# Editing a minibinder against a GNAT family acetyltransferase

Target, a GNAT family acetyltransferase from the Terrabacteria group: MNNIRLLNQNDLDSYIELMKFGHHNYEWDRYYLENVSIDRLKTILSNHTDYWNIFGAFEDDELVATCTLKQMNYVGKCHKAILENNFVKNNDEIVNRELINHIIQYAKEQNIETLMIAIASNNISAKVFFSSIGFENLAFEKNASKIGNEYFDENWLIYSTTESSD

Starting binder, 80 residues: SKNRSPAEQRQFERLVRLIFGGARRYFEEHDVPPDIARDVLDALAENAEAIVDVLAEAGDPAEALELLLEQEVADFELRR

Predicted starting complex, target first:
């Protein structure tokens, strides 16, 4: 089992390196990597106990997978969260499954009832991966992201932390 | 879920046949190395329910399957 924890400021360089060589869920993730503010990342990594928490999985002290849990911080929506920026070295599904299950357990402990993720419509393997964990199709979003003059569609998947399988 | 109506069970079985038939054609057409093809088939079998769920929601299941196969082959080649 890999070591999984919240990232902090000392993990900044490792996080940036993983983003360069990790698996991307869709074209927006790659665009984000090219345009992200280092100062903003430092702020997020300093405030991992707020509504914006970056998790990492480590193998022999190397950061090999990351995913951000972003709780919706608006009146009437605090029971919901979005998963973003899931970067996985070599698309290691074993490590990523451990990471996502850890985040699901953390979400349950924080009374987060609903997890959502947007996945590029052409990233079938990512949709299969999250479906295999128990995420279900929620909605199709046409032209969900715009990179340059090119538009990309996304599918929203949803997971209930409170629903039992019986 | 394993609790399917008869219509859902028929769709499930149809999509499973599409998956493995499509995979064999893909491996042959693209000369996928036998060890990679075996690894992909094992992954398809292990994740068959999730793949069926994704394909059932696709506008073009055959196209979605081809994208999946391309992505899985690339992933296993990367891990070699």
């Amino acid at each position: 089992m890999n070591n999984i924890r919240l990232l902090n400021q000392n993990d900044l360089d490792s996080y940036i390196e993983l983003m360069k060589f990790g698996h991307h869920n869709y074209e927006w993730d790659r665009y984000y990597l090219e345009n992200v503010s280092i100062d903003r990342l430092k702020t997020i990594l300093s405030n991992h106990t707020d509504y914006w928490n970056i998790f990492g999985a480590f193998e022999d002290d190397e950061l090999v997978a990351t995913c951000t849990l972003k709780q919706m911080n608006y009146v009437g929506k605090c029971h919901k969260a979005i998963l973003e920026n899931n970067f996985v070295k070599n698309n290691d599904e074993i490590v990523n499954r451990e990471l996502i299950n850890h985040i699901i357990q953390y979400a349950k402990e924080q009374n987060i009832e609903t997890l959502m993720i947007a996945i590029a419509s052409n990233n079938i393997s990512a949709k299969v991966f999250f479906s295999s964990i128990g995420f279900e199709n929620l909605a199709f979003e046409k032209n969900a992201s715009k990179i340059g003059n090119e538009y990309f569609d996304e599918n929203w998947l949803i997971y209930s932390t409170t629903e039992s399988s019986d | 879920s394993k609790n399917r109506s008869p219509a859902e069970q028929r769709q499930f079985e149809r999509l499973v046949r599409l998956i493995f038939g499509g995979a064999r054609r893909y491996f042959e057409e693209h000369d996928v190395p036998p060890d990679i093809a075996r690894d992909v088939l094992d992954a398809l079998a292990e994740n068959a329910e999730a793949i069926v769920d994704v394909l059932a929601e696709a506008g073009d299941p055959a196209e979605a399957l081809e994208l999946l196969l391309e992505q899985e082959v690339a992933d296993f080649e990367l891990r070699r």

The site centres on a target helix bearing Ile124, Ser125, Lys127, Val128, Ser131 and Ser132, preceded by the loop residues Asn122 and Asn123. Beside it lies a polar patch of Asn90, Asn91, Glu93 and Arg97. The binder faces this surface with its helices 2 and 3.

All structures and changes in binding described here come from computation, not experiment. Each variant is built from and compared with the parent, the best design up to that point. Edits always refer to binder residues.

## Asn47→His and Ile51→Phe

On helix 2, Asn47 grazes target Arg97, Val128 and Ser132, while Ile51 rests against Val128. Predicted binding is far weaker, and the parent stays. The variant has no reliable bound position. A phenyl ring may crowd Val128, though its effect cannot be separated from the histidine's.

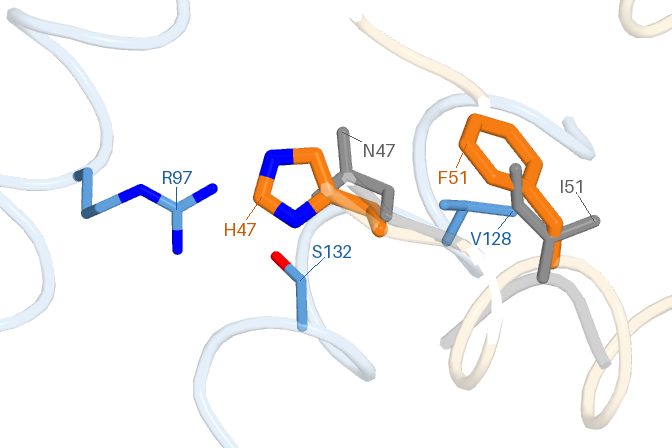
Asn47→His and Ile51→Phe, with old side chains in gray, new ones in orange, and target Arg97, Val128 and Ser132 in blue. Only one of the repeated predictions is pictured each time, with dashes for its possible hydrogen bonds; the text follows the consensus of the predictions, so the two can differ.

## Asp53→Tyr, Ala64→Met and Gln71→Glu

Asp53 on helix 2 hardly reaches target Ser131. On helix 3, Ala64 meets target Ile124, and Gln71 hydrogen-bonds to the target backbone at Asn122, Ile124 and Ser125, and to the Ser125 side chain. The modelled interface deteriorates sharply, with no dependable docking, so the edits are dropped. Glutamate keeps glutamine's shape but trades a hydrogen-bond donor for a charge that may be costly to bury.

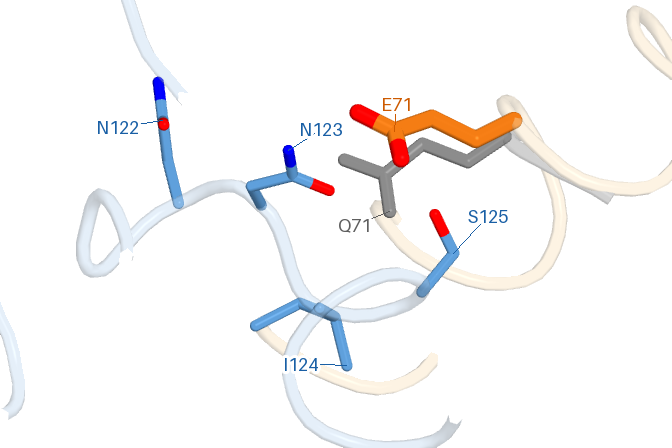
Gln71→Glu laid onto the parent's pose, beside target Asn122, Asn123, Ile124 and Ser125.

## Ile51→Leu and Leu68→Asn

Ile51 and helix 3's Leu68 both contact target Val128, and Leu68 also covers Ile124 and Ser125. Predicted affinity decreases greatly, and the parent is kept. No convincing complex forms, plausibly because a polar amide is a poor cover for the target's hydrophobic side chains.

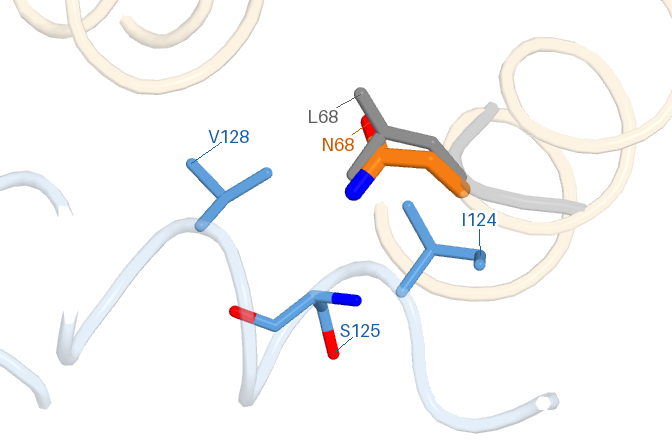
Leu68→Asn overlaid on the parent's pose, with target Ile124, Ser125 and Val128.

## Ala50→Leu, Glu57→Arg and Gln71→Phe

On helix 2, Ala50 sits against target Ser131 and Ser132, and Glu57 skims Asn137. Gln71 makes its hydrogen bonds around target Ser125. The variant is discarded, with much weaker predicted binding and no trustworthy pose. A phenyl ring cannot replace those hydrogen bonds, and leucine may need more room than the serines leave.

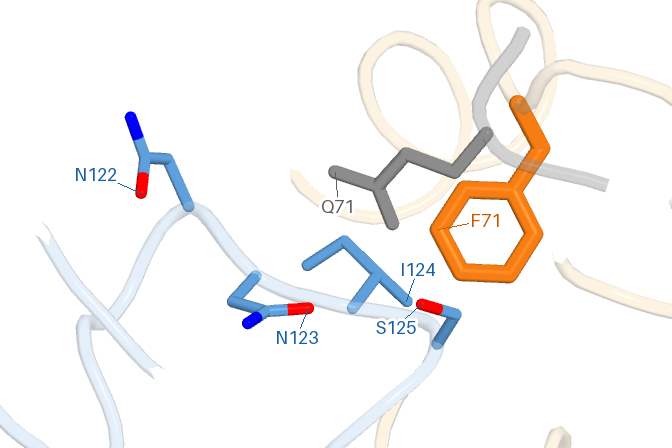
Gln71→Phe placed on the parent's pose, near target Asn122 through Ser125.

## Leu68→Phe, Glu72→Asp and Leu78→Phe

Along helix 3, Leu68 covers target Ile124, Ser125 and Val128, Glu72 lies near the like-charged Glu93, and Leu78 leans on Asn90. The modelled interface deteriorates severely, and the parent stands. The binder's placement becomes uncertain. Position 68 stays hydrophobic, so shape may matter there too, although either other edit could be responsible.

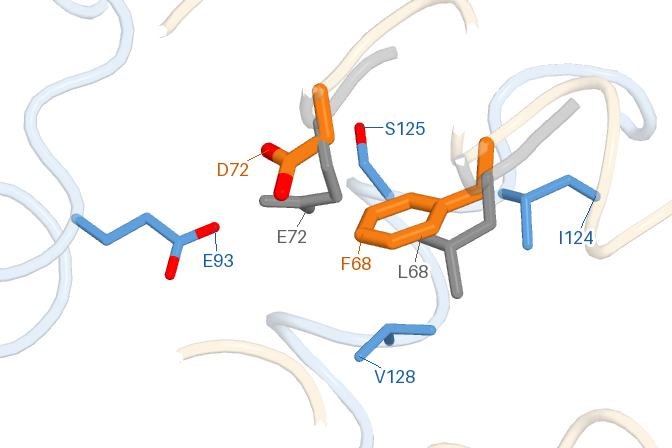
Leu68→Phe and Glu72→Asp on the parent's pose, with target Glu93, Ile124, Ser125 and Val128.

## Glu57→Lys, Leu68→Lys and Gln71→Met

Glu57 has only marginal contact with target Asn137, whereas Leu68 and Gln71 both engage Ile124 and Ser125. A large decrease in predicted affinity leaves the parent in place. No clear binding mode emerges. Lysine at 68 would put a charge against a hydrophobic patch, and methionine lacks glutamine's hydrogen-bonding amide.

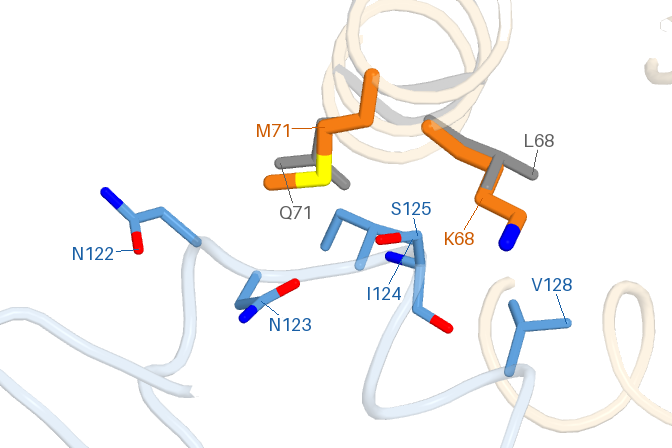
Gln71→Met and Leu68→Lys superimposed on the parent's pose, with target Asn122 through Ser125 and Val128.

## Ile51→Tyr and Asp53→Pro

Ile51 presses on target Val128, and Asp53 brushes Ser131. Predicted binding is much weaker, without a settled pose, and neither edit is kept. Proline lacks the backbone NH that a helix uses and may distort helix 2, while tyrosine may be too bulky at 51.

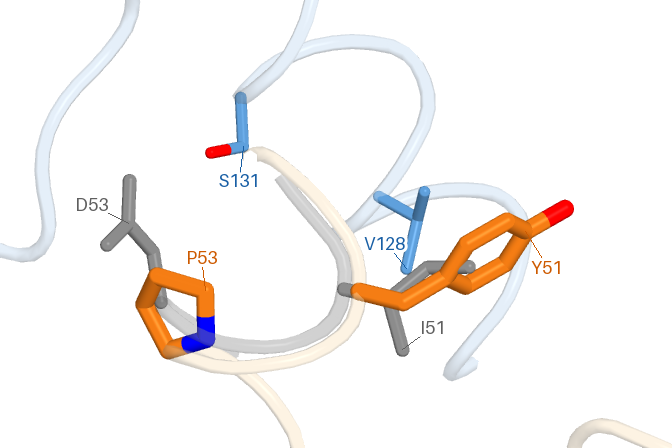
Ile51→Tyr and Asp53→Pro beside target Val128 and Ser131.

## Ala50→Asn and Gln71→His

Ala50 fits against target Ser131 and Ser132, and Gln71 reaches the backbone at the start of the same target helix. The modelled interface deteriorates greatly, so the parent remains. The variant cannot be placed with any certainty. Histidine can form hydrogen bonds, but perhaps not with glutamine's reach, and asparagine may crowd the serines.

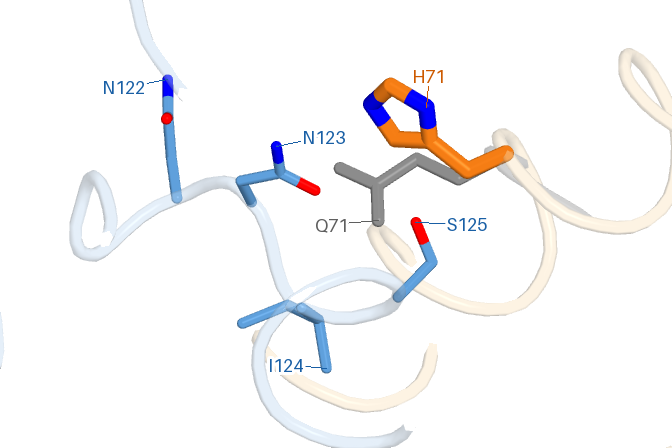
Gln71→His laid onto the parent's pose, facing target Asn122 through Ser125.

## Ile51→Phe, Asp53→Gln and Ala64→Met

Ile51 contacts target Val128, Ala64 contacts Ile124, and Asp53 just reaches Ser131. Predicted affinity decreases steeply, and the edits are set aside. There is no reliable complex to inspect, but larger side chains at 51 and 64 could hold the binder off the target helix.

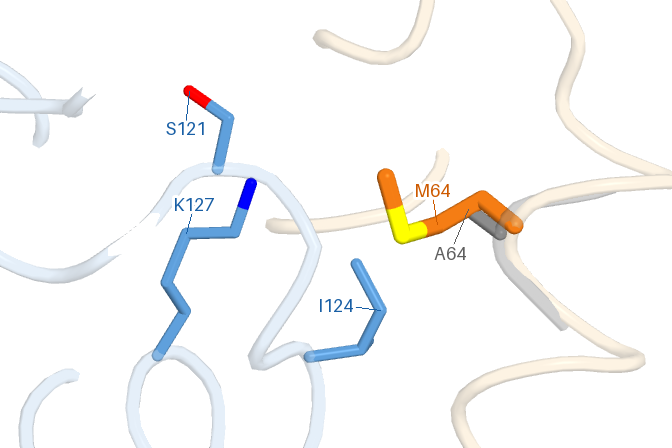
Ala64→Met on the parent's pose, with target Ser121, Ile124 and Lys127.

## Ala43→Phe and Asn47→Arg

Ala43 on helix 2 has no lasting target contact, and Asn47 only skims target Arg97, Val128 and Ser132. The modelled interface improves, and this variant becomes the parent.

Arg47 forms a salt bridge with target Glu93, though it also approaches the positive Arg97. Phe43 lightly touches target Glu93 and Val128, and binder Glu72 gains a hydrogen bond to Ser125. The longer side chains probably help by extending the interface toward Glu93, but neither edit is tested alone.

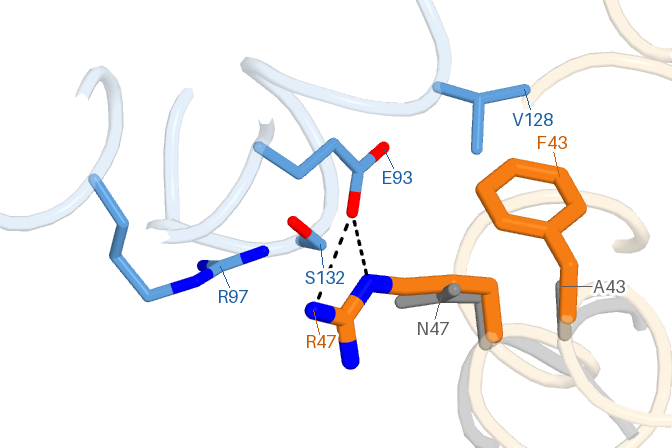
Asn47→Arg and Ala43→Phe with target Glu93, Arg97, Val128 and Ser132.

## Val54→Gln, Glu57→Leu and Gln71→His

Val54 on helix 2 lies against target Lys127 and Val128, and Glu57 grazes Asn137. In this parent, Gln71 touches and hydrogen-bonds to target Ser125. Predicted binding is far weaker, and the parent is retained.

The binder shifts. Gln54 contacts target Ile124, Lys127 and Val128, with hydrogen bonds to Lys127 and Ser131, and Leu57 settles on Asn137. However, His71 only brushes target Asn25, Ala50 leaves the serines for Val128, and Ile51 moves from Val128 to Ile124. The new contacts apparently cannot make up for the original fit.

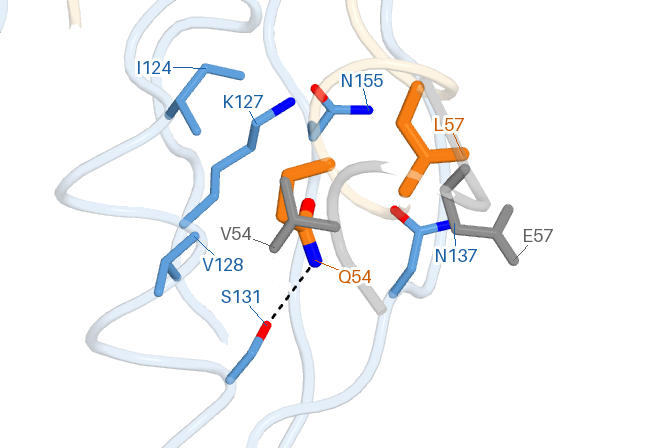
Val54→Gln and Glu57→Leu among target Ile124, Lys127, Val128, Ser131 and Asn137.

## Ala50→Glu and Leu68→Ile

Ala50 abuts target Ser131 and Ser132, and Leu68 spans Ile124, Ser125 and Val128. Predicted affinity decreases sharply, no credible pose remains, and both edits are dropped. Glutamate may be too large and charged for the space at 50, and isoleucine's branch near the backbone may spoil the fit at 68.

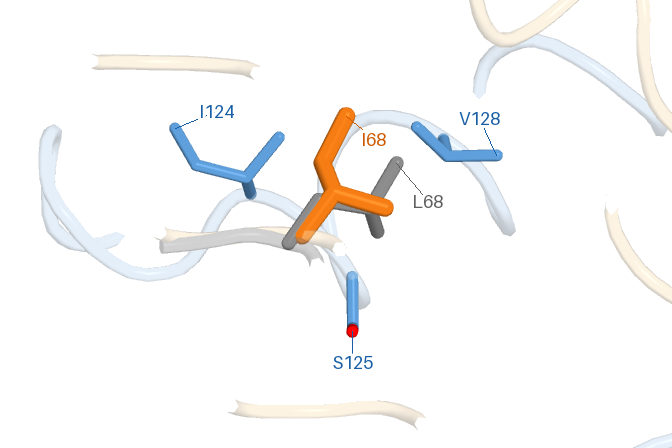
Leu68→Ile overlaid on the parent's pose, against target Ile124, Ser125 and Val128.

## Arg47→Tyr, Glu57→Ala and Asp75→Asn

Arg47 pairs with target Glu93 while lying close to Arg97. Glu57 skims target Asn137, and Asp75 on helix 3 touches and hydrogen-bonds to Asn91. Predicted affinity increases, and all three edits pass into the new parent.

Tyr47 hydrogen-bonds to both Glu93 and Arg97 and lies against them and Ser132. Asn75 keeps the Asn91 contacts, and Ala57 has no steady partner. Phe43 now rests on target Val128, while Gln71 loses some packing against Ser125. Tyrosine is the likeliest contributor, since its neutral hydroxyl can engage both charges without repulsion, but removing two acidic side chains may also matter.

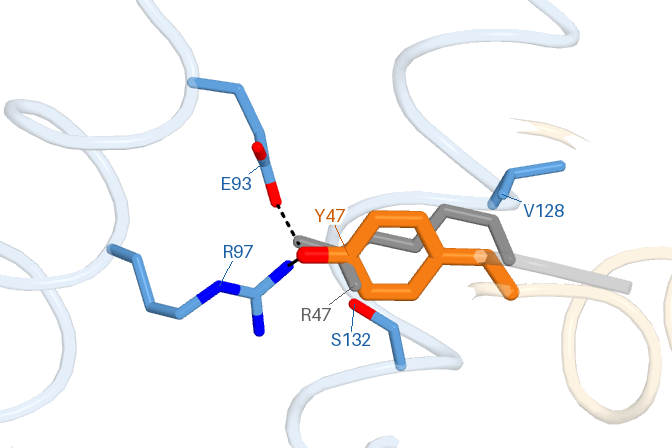
Arg47→Tyr with target Glu93, Arg97, Val128 and Ser132.

## Ser1→Met, Tyr47→Gln and Ile51→Leu

Ser1, in the binder's terminal loop, hardly touches target Asp166. Tyr47 bridges target Glu93 and Arg97, and Ile51 meets Val128. The modelled interface deteriorates, so the parent stays.

Met1 has no stable contact, Gln47 loses tyrosine's hydrogen bonds, and Leu51 only grazes Val128. Phe43 also loses its packing there, and binder Glu72 approaches target Glu93. A looser fit along helix 2 probably explains the loss.

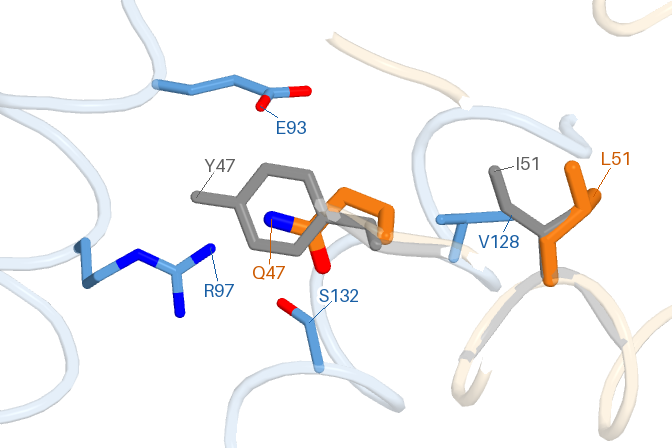
Tyr47→Gln and Ile51→Leu near target Glu93, Arg97, Val128 and Ser132.

## Phe43→Lys, Tyr47→Lys and Glu70→Pro

Phe43 covers target Val128, and Tyr47 engages Glu93, Arg97 and Ser132. Glu70 on helix 3 has no steady target contact. Predicted binding is weaker, and the edits are not carried forward.

Lys43 gains a salt bridge to target Glu93, and Asn75 a hydrogen bond to Ser125. Lys47 still touches Ser132 but sits near the like-charged Arg97, as binder Glu72 does near Glu93. Repulsion and lost aromatic packing may outweigh the gains, and proline may strain helix 3.

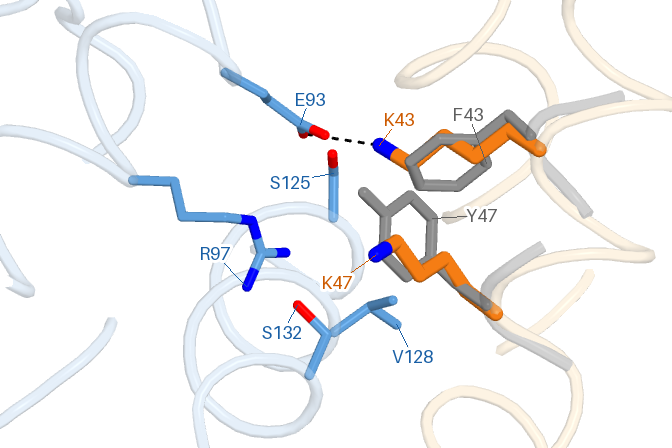
Tyr47→Lys and Phe43→Lys with target Glu93, Arg97, Ser125, Val128 and Ser132.

## Gln71→Met and Ala74→Thr

Gln71 hydrogen-bonds to the target backbone at Asn122, Ile124 and Ser125, and to the Ser125 side chain. Ala74, a turn further along helix 3, has no lasting target contact. Predicted affinity decreases greatly, and the parent is kept.

Met71 lies against target Asn25 and Ser125 without hydrogen bonds, and Thr74 finds no partner. Phe43 moves from target Val128 to Glu93, which binder Glu72 also approaches. Loss of the glutamine's bonds is the likeliest cause, although threonine also favors helices less than alanine does.

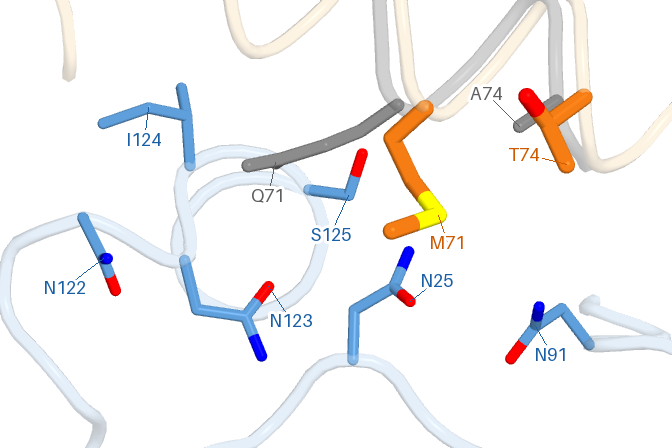
Gln71→Met and Ala74→Thr with target Asn25, Asn91 and Asn122 through Ser125.

## Ala43→Phe, Asn47→Tyr, Glu57→Ala and Asp75→Asn together

The best design overall carries these four changes from the start. Its predicted binding is far stronger, and its interface is modelled with confidence.

Final binder: SKNRSPAEQRQFERLVRLIFGGARRYFEEHDVPPDIARDVLDFLAEYAEAIVDVLAAAGDPAEALELLLEQEVANFELRR

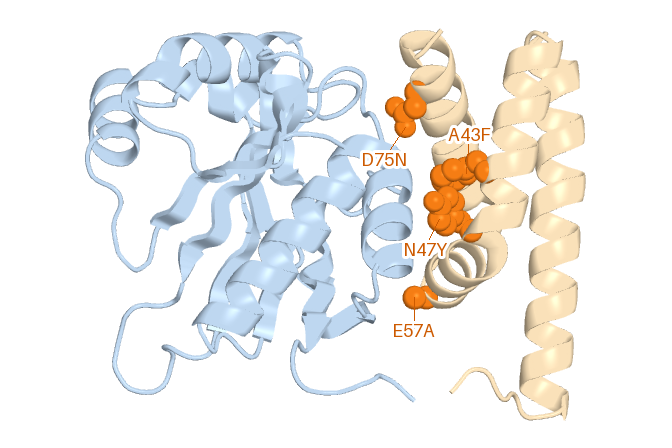
The whole final complex, with the target in pale blue, the binder in pale orange and side chains that differ from the start as orange spheres.

## What this target wants from a binder

The predictions favor a close hydrophobic fit around target Ile124 and Val128, supplied by binder Ile51, Val54, Ala64, Leu67 and Leu68, with a small Ala50 against target Ser131 and Ser132. They also favor glutamine at 71, whose amide bonds to the backbone where the target helix begins. Every variant that changes 50, 68 or 71 has far weaker predicted binding, though always alongside other edits.

Around this core, the favored design has aromatic side chains: Phe43 on target Val128, and Tyr47 bridging Glu93 and Arg97. Helix 3 adds hydrogen bonds from Glu72 to target Ser125 and from Asn75 and Arg79 to Asn91, with Leu78 resting on Asn90.

The predictions argue against extra bulk at 50, 51 and 64, polar or reshaped side chains at 68, substitutes for Gln71, and proline within either contacting helix. A new salt bridge or hydrogen bond does not appear to pay when it comes at the cost of this packing.